# Reading the interface between a minibinder and a Claviceps But2 domain protein

The target is a Claviceps protein annotated as containing a ubiquitin 3 binding protein But2 C-terminal domain. The sequence used here may be just one domain of it.

Target sequence: MKLSLVFGFGISATSATVLRHAGCDFKMRGSGSQQGSLGQVSGGQIRLGDLEQVTFRIENGKLRDSEGHGCWWTPPAGVLQCDKNQAPESGFEIGCDGLVSFHGQSNFYQCATDNRNEWNIYQNPGAGTNCGQITLVADGCHADCSQSAQPSASAPVTKDCPANLDGAFEFPHLIIPVDKSNPDTAYGTSFFGEVTPSRSSIFNFDIPVSDRDKTCTLIFLFPEQSQLETSSYTLYGDGKIRALALDRLASTSTTWNNKPGKMSAGRTAIVRPGQTNSIASFPCSTNQTLTFELLSSGNTNLRYFQDYNPAPIGLYITKC

The site is made of strands and neighboring loops, and it mixes aromatic, polar and charged side chains. The binder is a 64-residue minibinder with three helices and a short C-terminal tail.

Starting binder: MKKIELTKEQKKQLKDMLRKNGFSESSFDELLEVVGFIIDVSSDEIDLDEVLRIISRKVQRLRR

Computed backbone of the complex, before any changes:
């Protein structure tokens, strides 16, 4: 009865072997101020530009290049780079739409190099020169989103609408603070956006039916204090925030415990005075509730009066 | 003097405006904070009626 023993052990041994090879290969494209494929230079830096496209492998949230070099955000600047004998950083994810994130952050920065046709990729704003925002989209290794496969605001090839209020835009018609330290309290409406480790703010937008064939871009505008006349802000911490699309409208009865459900993992941004953020672009014809929650993603403590006088501050949707 | 405050009647106007537009009493304290900010960044010759007009426009932008 040695065959019976072999069958028992054979099943357990052979099935486990398949799971041990669960690496997944993909290529990335960037979308933002510049568009294109991601390649790698001889120094290991991952760049957008006229380069041979690099193939990455993702396994357990860690990236390696085609030579098995570990990918990480090199200190102090936080440049995306894959180096020989480098332990890869954990925290990379590829969403069901192919959007690449790192610890929930999906807005990265493309900054100029000495080569006019190549841009480094940075985790943090202001780490390089002549920077713009960029999102990264993988051509494979997508997550399974069968439980909530909603188009997040992370549409891959879509151009962003202007990150300014010179054209068509929407002002939020409701701002609702909620606080996990007081999870059953309904605070009602607020003029302030407030984003702290315990408090988030929920914003409702109305998109006119006449805009159904336009692109919508969720933006965060953050002027310098000296550019504000009738509004103010306070900002402490690293400026990391996360924006979540929610599945229904908030109301004056909304609390932390009863707030609308999230539709996706969300998008991250680093907000700083004097900078703008294009958080997400999506079709204005999306029939989902146009409600977004801003949360602190790091140690951010942000409080601002949402207004545009004369410089706009806060969360807006631009349309084009 | 630099200690400029809204009168009881002006505060009543703000409270009535907030209620008409569906805001709670906590929004009144937020508007007083903005009034304080406008006064602090303005010269000593601030027109309180202009401050109230500014606040009225902000309330009308954001409503239930």
């Amino acid at each position: 009865m040695k065959l019976s023993l072999v069958f028992g052990f054979g099943i357990s041994a052979t099935s486990a072997t398949v799971l041990r090879h669960a690496g997944c290969d993909f290529k990335m494209r960037g979308s933002g101020s510049q568009q294109g494929s991601l390649g790698q230079v001889s120094g290991g830096q991952i760049r957008l530009g006229d380069l041979e496209q690099v193939t990455f492998r993702i396994e357990n949230g860690k990236l390696r290049d085609s030579e098995g070099h570990g990918c990480w955000w090199t200190p102090p600047a936080g440049v995306l780079q894959c180096d020989k004998n480098q332990a890869p950083e954990s925290g990379f994810e590829i969403g069901c739409d192919g959007l690449v994130s790192f610890h929930g952050q999906s807005n990265f920065y493309q900054c100029a190099t000495d080569n006019r046709n190549e841009w480094n990729i940075y985790q943090n704003p202001g780490a390089g020169t002549n920077c713009g925002q960029i999102t990264l989209v993988a051509d494979g290794c997508h997550a399974d989103c069968s439980q909530s496969a909603q188009p997040s605001a992370s549409a891959p090839v879509t151009k962003d609408c202007p990150a300014n209020l010179d054209g068509a835009f929407e002002f939020p018609h409701l701002i609702i603070p909620v606080d996990k330290s007081n999870p059953d309290t309904a605070y009602g409406t607020s003029f302030f956006g407030e984003v702290t480790p315990s408090r988030s703010s929920i914003f409702n937008f109305d998109i006119p039916v006449s805009d159904r064939d336009k692109t919508c871009t969720l933006i965060f505008l953050f002027p310098e204090q000296s550019q504000l006349e009738t509004s103010s802000y306070t900002l402490y911490g690293d400026g990391k925030i996360r924006a979540l699309a929610l599945d229904r409208l908030a109301s004056t009865s909304t609390t932390w415990n009863n707030k609308p459900g999230k539709m996706s993992a969300g998008r991250t941004a680093i907000v700083r005075p004097g900078q703008t953020n294009s958080i997400a672009s999506f079709p204005c014809s999306t029939n989902q509730t146009l409600t977004f929650e801003l949360l602190s993603s790091g140690n951010t403590n942000l409080r601002y009066f949402q207004d545009y006088n004369p410089a706009p501050i806060g969360l807006y949707i631009t349309k084009c | 003097m630099k200690k400029i405050e809204l009168t009881k009647e002006q505060k009543k106007q703000l409270k009535d405006m907030l209620r008409k537009n569906g805001f709670s009493e906590s929004s009144f304290d937020e508007l007083l904070e903005v009034v304080g900010f406008i006064i602090d960044v303005s010269s000593d010759e601030i027109d309180l009626d202009e401050v109230l007009r500014i606040i009225s426009r902000k309330v009308q932008r954001l409503r239930r």

On the target, the strands supply H173, I175, F192, S232, R303 and F305, while the loops supply F171, T189 to F191, L228 to S231 and Q306 to N309. All structures and shifts in binding described here come from computation, not from measurement. Each mutant is compared with the parent sequence, meaning the best design up to that point.

## The face of helix 2

What happens with F37T, which replaces a binder ring lying against the target's E229, T230, S231 and S232? Predicted binding is reduced, and the parent sequence stays. The mutant has no reliable docked structure, so its contacts cannot be read. Threonine may look suited to a polar loop, but it probably covers too little of the surface that the ring spans.

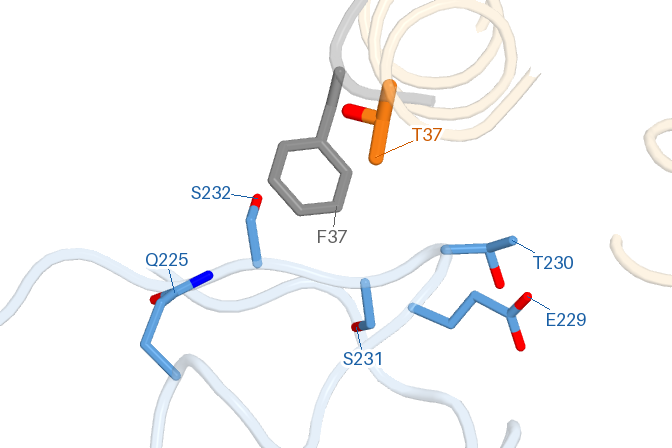
Binder change F37T beside target E229, T230, S231 and S232, with the old side chain in gray, the new one in orange and target residues in blue. The close-ups each come from a single predicted structure, whose polar contacts are dashed; the text follows the consensus of the predictions, so the two can differ.

The binder's L31 rests against the target's F191, so how does L31N fare? It is predicted to destabilize the complex and is dropped. Again the model cannot place the binder with confidence. Asparagine is close to leucine in size, but its amide is costly to bury and is likely a poorer partner for a phenyl ring.

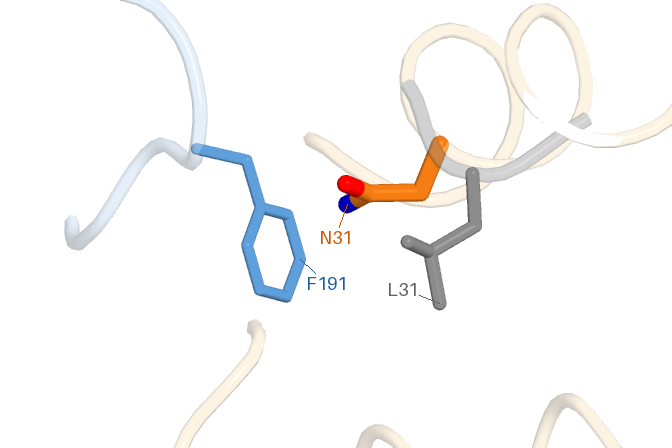
L31N near target F191, with the mutant laid onto the earlier design's pose.

What does E33Q do, given that the binder's E33 forms a salt bridge with the target's R303? The predicted effect is negative, so E33 remains. No dependable binding arrangement emerges. Glutamine keeps the length of glutamate and removes its charge, which suggests that the attraction to arginine matters.

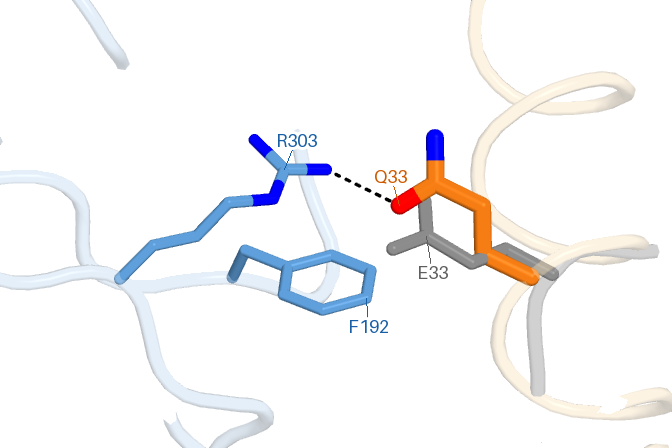
E33Q with target F192 and R303.

## The tail and the end of helix 2

In the binder's tail, L62 touches the target's F171, H173, I175 and F191; what follows from L62F? The change is predicted to boost binding greatly, and this mutant becomes the parent sequence. F62 keeps F171, I175 and F191, leaves H173 and reaches Q306. Elsewhere, the binder's F37 gains contact with target F192, while I54 leaves target T230 and K58 loses its hydrogen bond to that residue's backbone. A larger, flat side chain probably fills this hydrophobic patch better, enough to outweigh those losses.

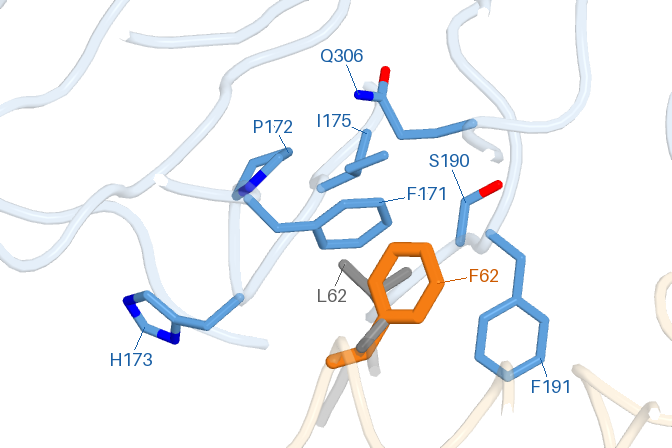
L62F among target F171, H173, I175, F191 and Q306.

How does the complex respond to V41H, at a binder position where valine leans on the target's E229? Predicted binding is improved, and the parent sequence now carries L62F/V41H. Histidine keeps the E229 contact, packs against target L228 and forms a hydrogen bond to the L228 backbone. Its longer reach and polar ring nitrogens likely let it engage a part of the loop that valine cannot.

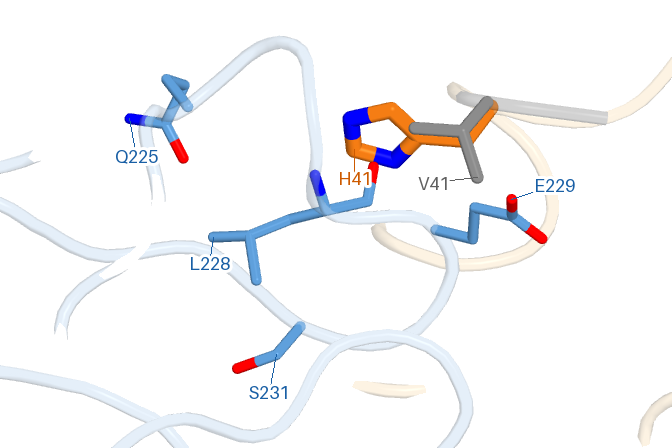
V41H near target L228 and E229, with the old binder laid onto the new pose.

## Around the target's F191 and F192

In this parent sequence, the binder's E33 lies against target F192 as well as pairing with R303, so what comes of E33N? It is predicted to diminish binding sharply and is not kept. The mutant's position on the target is uncertain. Asparagine is both neutral and shorter, and together with E33Q it points to a need for negative charge. The two mutants have different parent sequences, so they do not cleanly separate the effect of length.

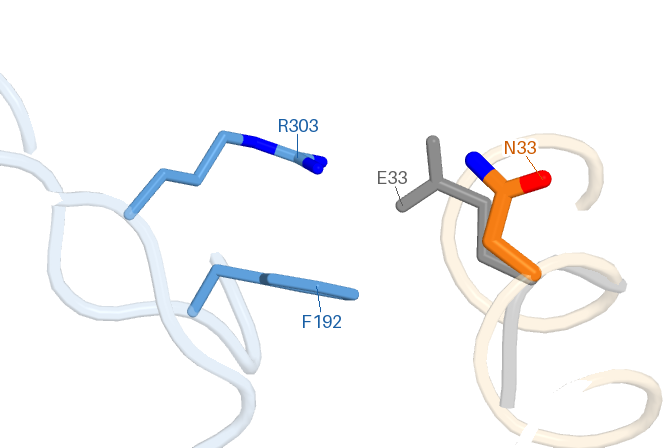
E33N near target F192 and R303, with the mutant laid onto the earlier design's pose.

The binder's F37 now contacts the target's F192, T230, S231 and S232; what if it is changed by F37I? Predicted binding is reduced, so phenylalanine stays. Isoleucine retains only S231 and S232, and the binder's L18 also loses touch with target F191. Hydrophobic character alone seems insufficient, perhaps because a compact, branched side chain cannot bridge from the loop to F192.

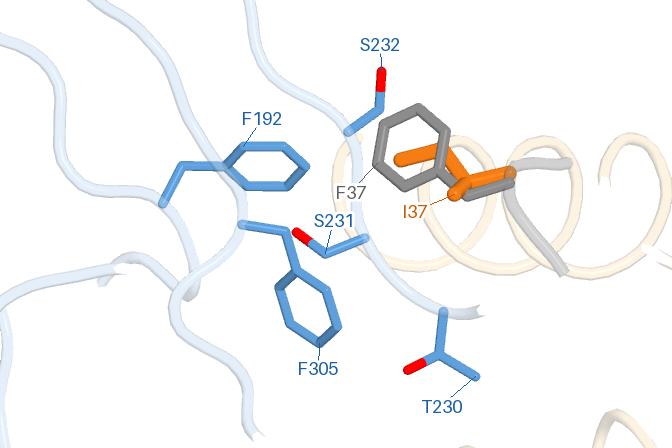
F37I with target F192, T230, S231 and S232.

What is the effect of F62I, where the binder's ring meets the target's F171, I175, F191 and Q306? The complex is predicted to be strongly destabilized, and F62 is retained. I62 holds I175 and F191 and picks up H173, but gives up F171 and Q306. The binder's I54 and K58 recover their earlier contacts with target T230, while K58 loses a hydrogen bond to the backbone of target N309. Since phenylalanine outperforms both leucine and isoleucine, the size and shape of the ring are the likely advantage.

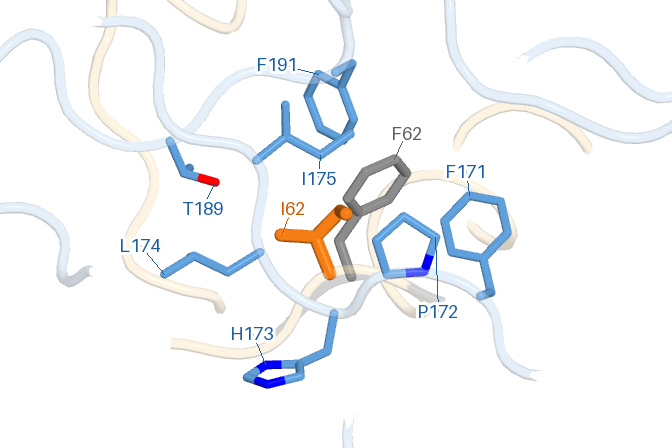
F62I among target F171, H173, I175 and F191.

The binder's E30 packs against target S190 and F192 and forms hydrogen bonds to S190 and the F191 backbone, so where does E30Q lead? The predicted effect is strongly negative, and the change is discarded. Q30 keeps both hydrogen bonds and the F192 contact, with its other packing shifting from S190 to F191. Such similar contacts do not explain the loss. One possibility is that a charged carboxylate accepts these hydrogen bonds more strongly than a neutral amide does.

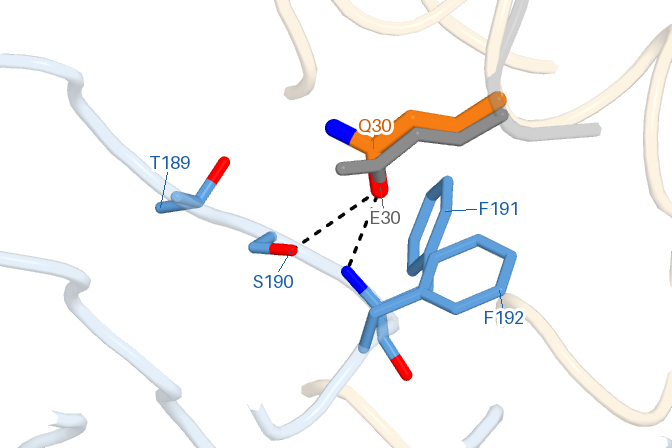
E30Q beside target S190, F191 and F192.

## The rim of the interface

What about R63E, a charge reversal at a tail residue of the binder that only grazes the target's H173? Predicted binding is greatly reduced, leaving the parent sequence as it is. E63 makes no lasting contact with the target, and the binder's K58 loses its hydrogen bond to the backbone of target N309. The direct contacts say little about so large an effect. The new charge might unsettle the end of helix 3 or alter longer-range electrostatics.

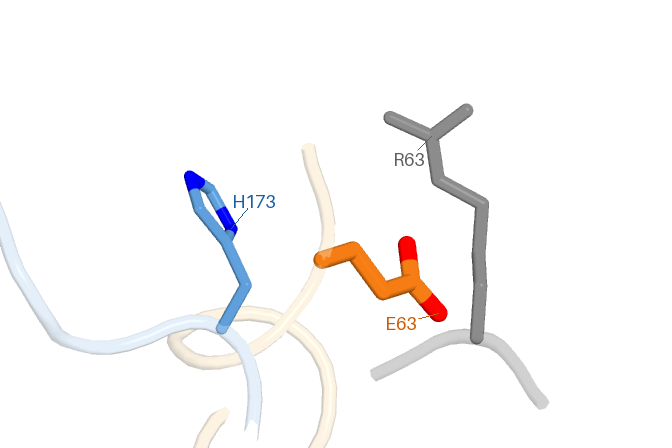
R63E near target H173, with the old binder laid onto the new pose.

On the binder's helix 1, L18 touches the target's F191; how does L18E turn out? It is predicted to destabilize the complex severely and is set aside. E18 has no consistent partner on the target. Three other contacts also disappear: binder F37 with target F192, binder H41 with target E229, and binder K58 with the backbone of target N309. A charge in the hydrophobic cluster around F191 probably disturbs how the whole binder sits.

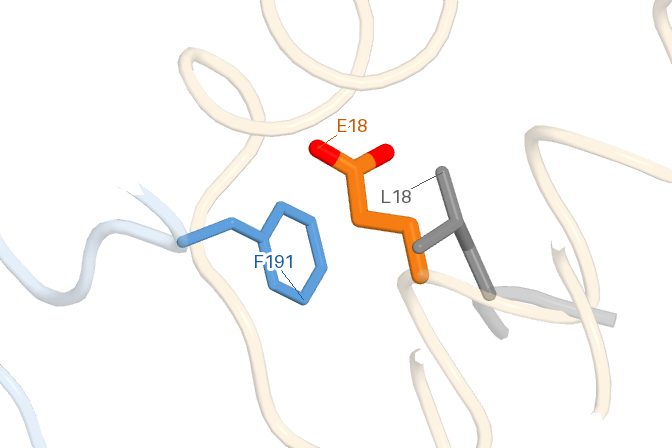
L18E near target F191.

## The target's central rings and flanking loops

What does F37L do to the binder position that spans the target's F192, T230, S231 and S232? It is predicted to diminish binding, and the parent sequence is kept. Like isoleucine, leucine reaches only S231 and S232. The binder's S24 and S26 form new hydrogen bonds with target T189 and Y187, respectively, but its K58 loses packing against target T230 and the bond to N309. All three smaller replacements at position 37 fall short, which suggests that the breadth of the ring is what counts.

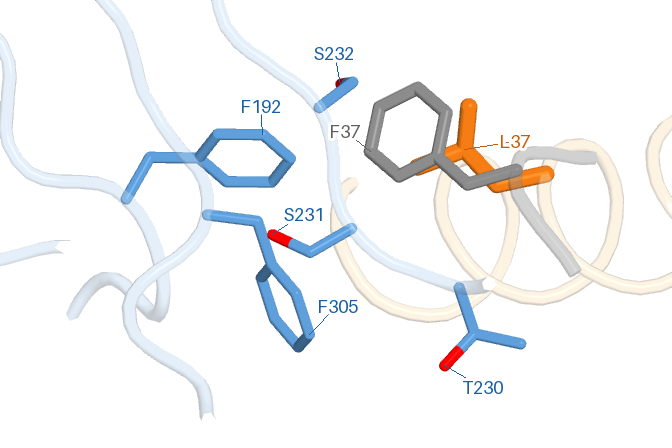
F37L with target F192, T230, S231 and S232.

With the binder's L31 still against the target's F191, how does L31V compare? The predicted effect is large and negative, so leucine remains. V31 still touches F191, but the binder's F37 loses target F192. Valine is shorter and less favorable in a helix, so it may loosen the packing or shift helix 2. Taken with L31N, this suggests that the position needs both a nonpolar side chain and the right shape.

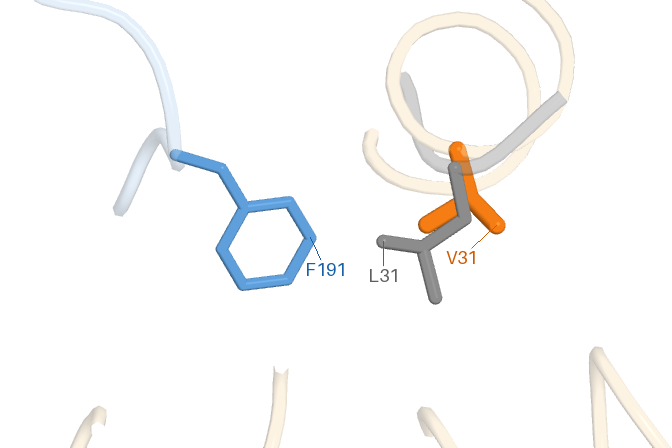
L31V beside target F191.

The binder's K58 packs against target T230, F305 and D307, forms a salt bridge with D307, and makes hydrogen bonds to T230 and the N309 backbone; what results from K58N? Predicted binding is reduced by a wide margin, and lysine stays. N58 still touches F305 and D307 and forms hydrogen bonds to D307 and the backbone of target Q306, but the salt bridge and the links to T230 and N309 are gone. Binder I54 regains T230, while F37 loses target F192 and H41 loses target E229. A short, neutral amide apparently cannot replace a long, charged side chain that ties two loops together.

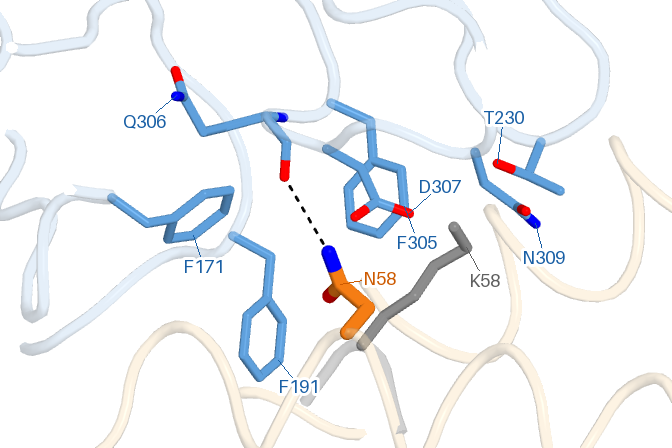
K58N among target T230, F305, Q306, D307 and N309.

## What this target wants from a binder

The best design is L62F/V41H. Its interface is modelled with confidence, and its predicted binding is far better than that of the starting binder.

Final binder: MKKIELTKEQKKQLKDMLRKNGFSESSFDELLEVVGFIIDHSSDEIDLDEVLRIISRKVQRFRR

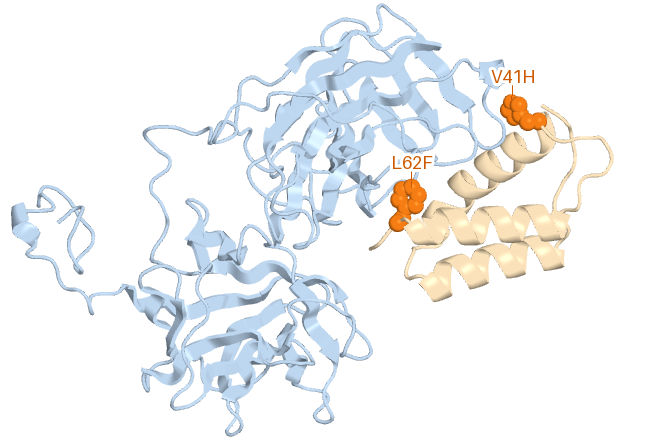
The whole final complex, with the target in pale blue, the binder in pale orange and the side chains that differ from the start as orange spheres.

The predictions favor a hydrophobic surround for the target's F191, including leucines at binder positions 18 and 31. They favor phenylalanine at two binder positions: 62, against target F171, I175 and F191, and 37, bridging target F192 and the loop around T230.

Around that core, the preferred polar side chains on the binder are glutamate at 30 for the target's S190 and F191 backbone, glutamate at 33 for R303, lysine at 58 for D307 and its neighbors, and histidine at 41 for the L228 backbone. Arginine is favored over glutamate at binder position 63, although the reason is unclear.

The predictions argue against shrinking either binder ring, putting polar or shorter side chains at the leucine positions next to target F191, and replacing the charged residues at binder positions 30, 33 and 58 with neutral amides, even when hydrogen bonds survive the change.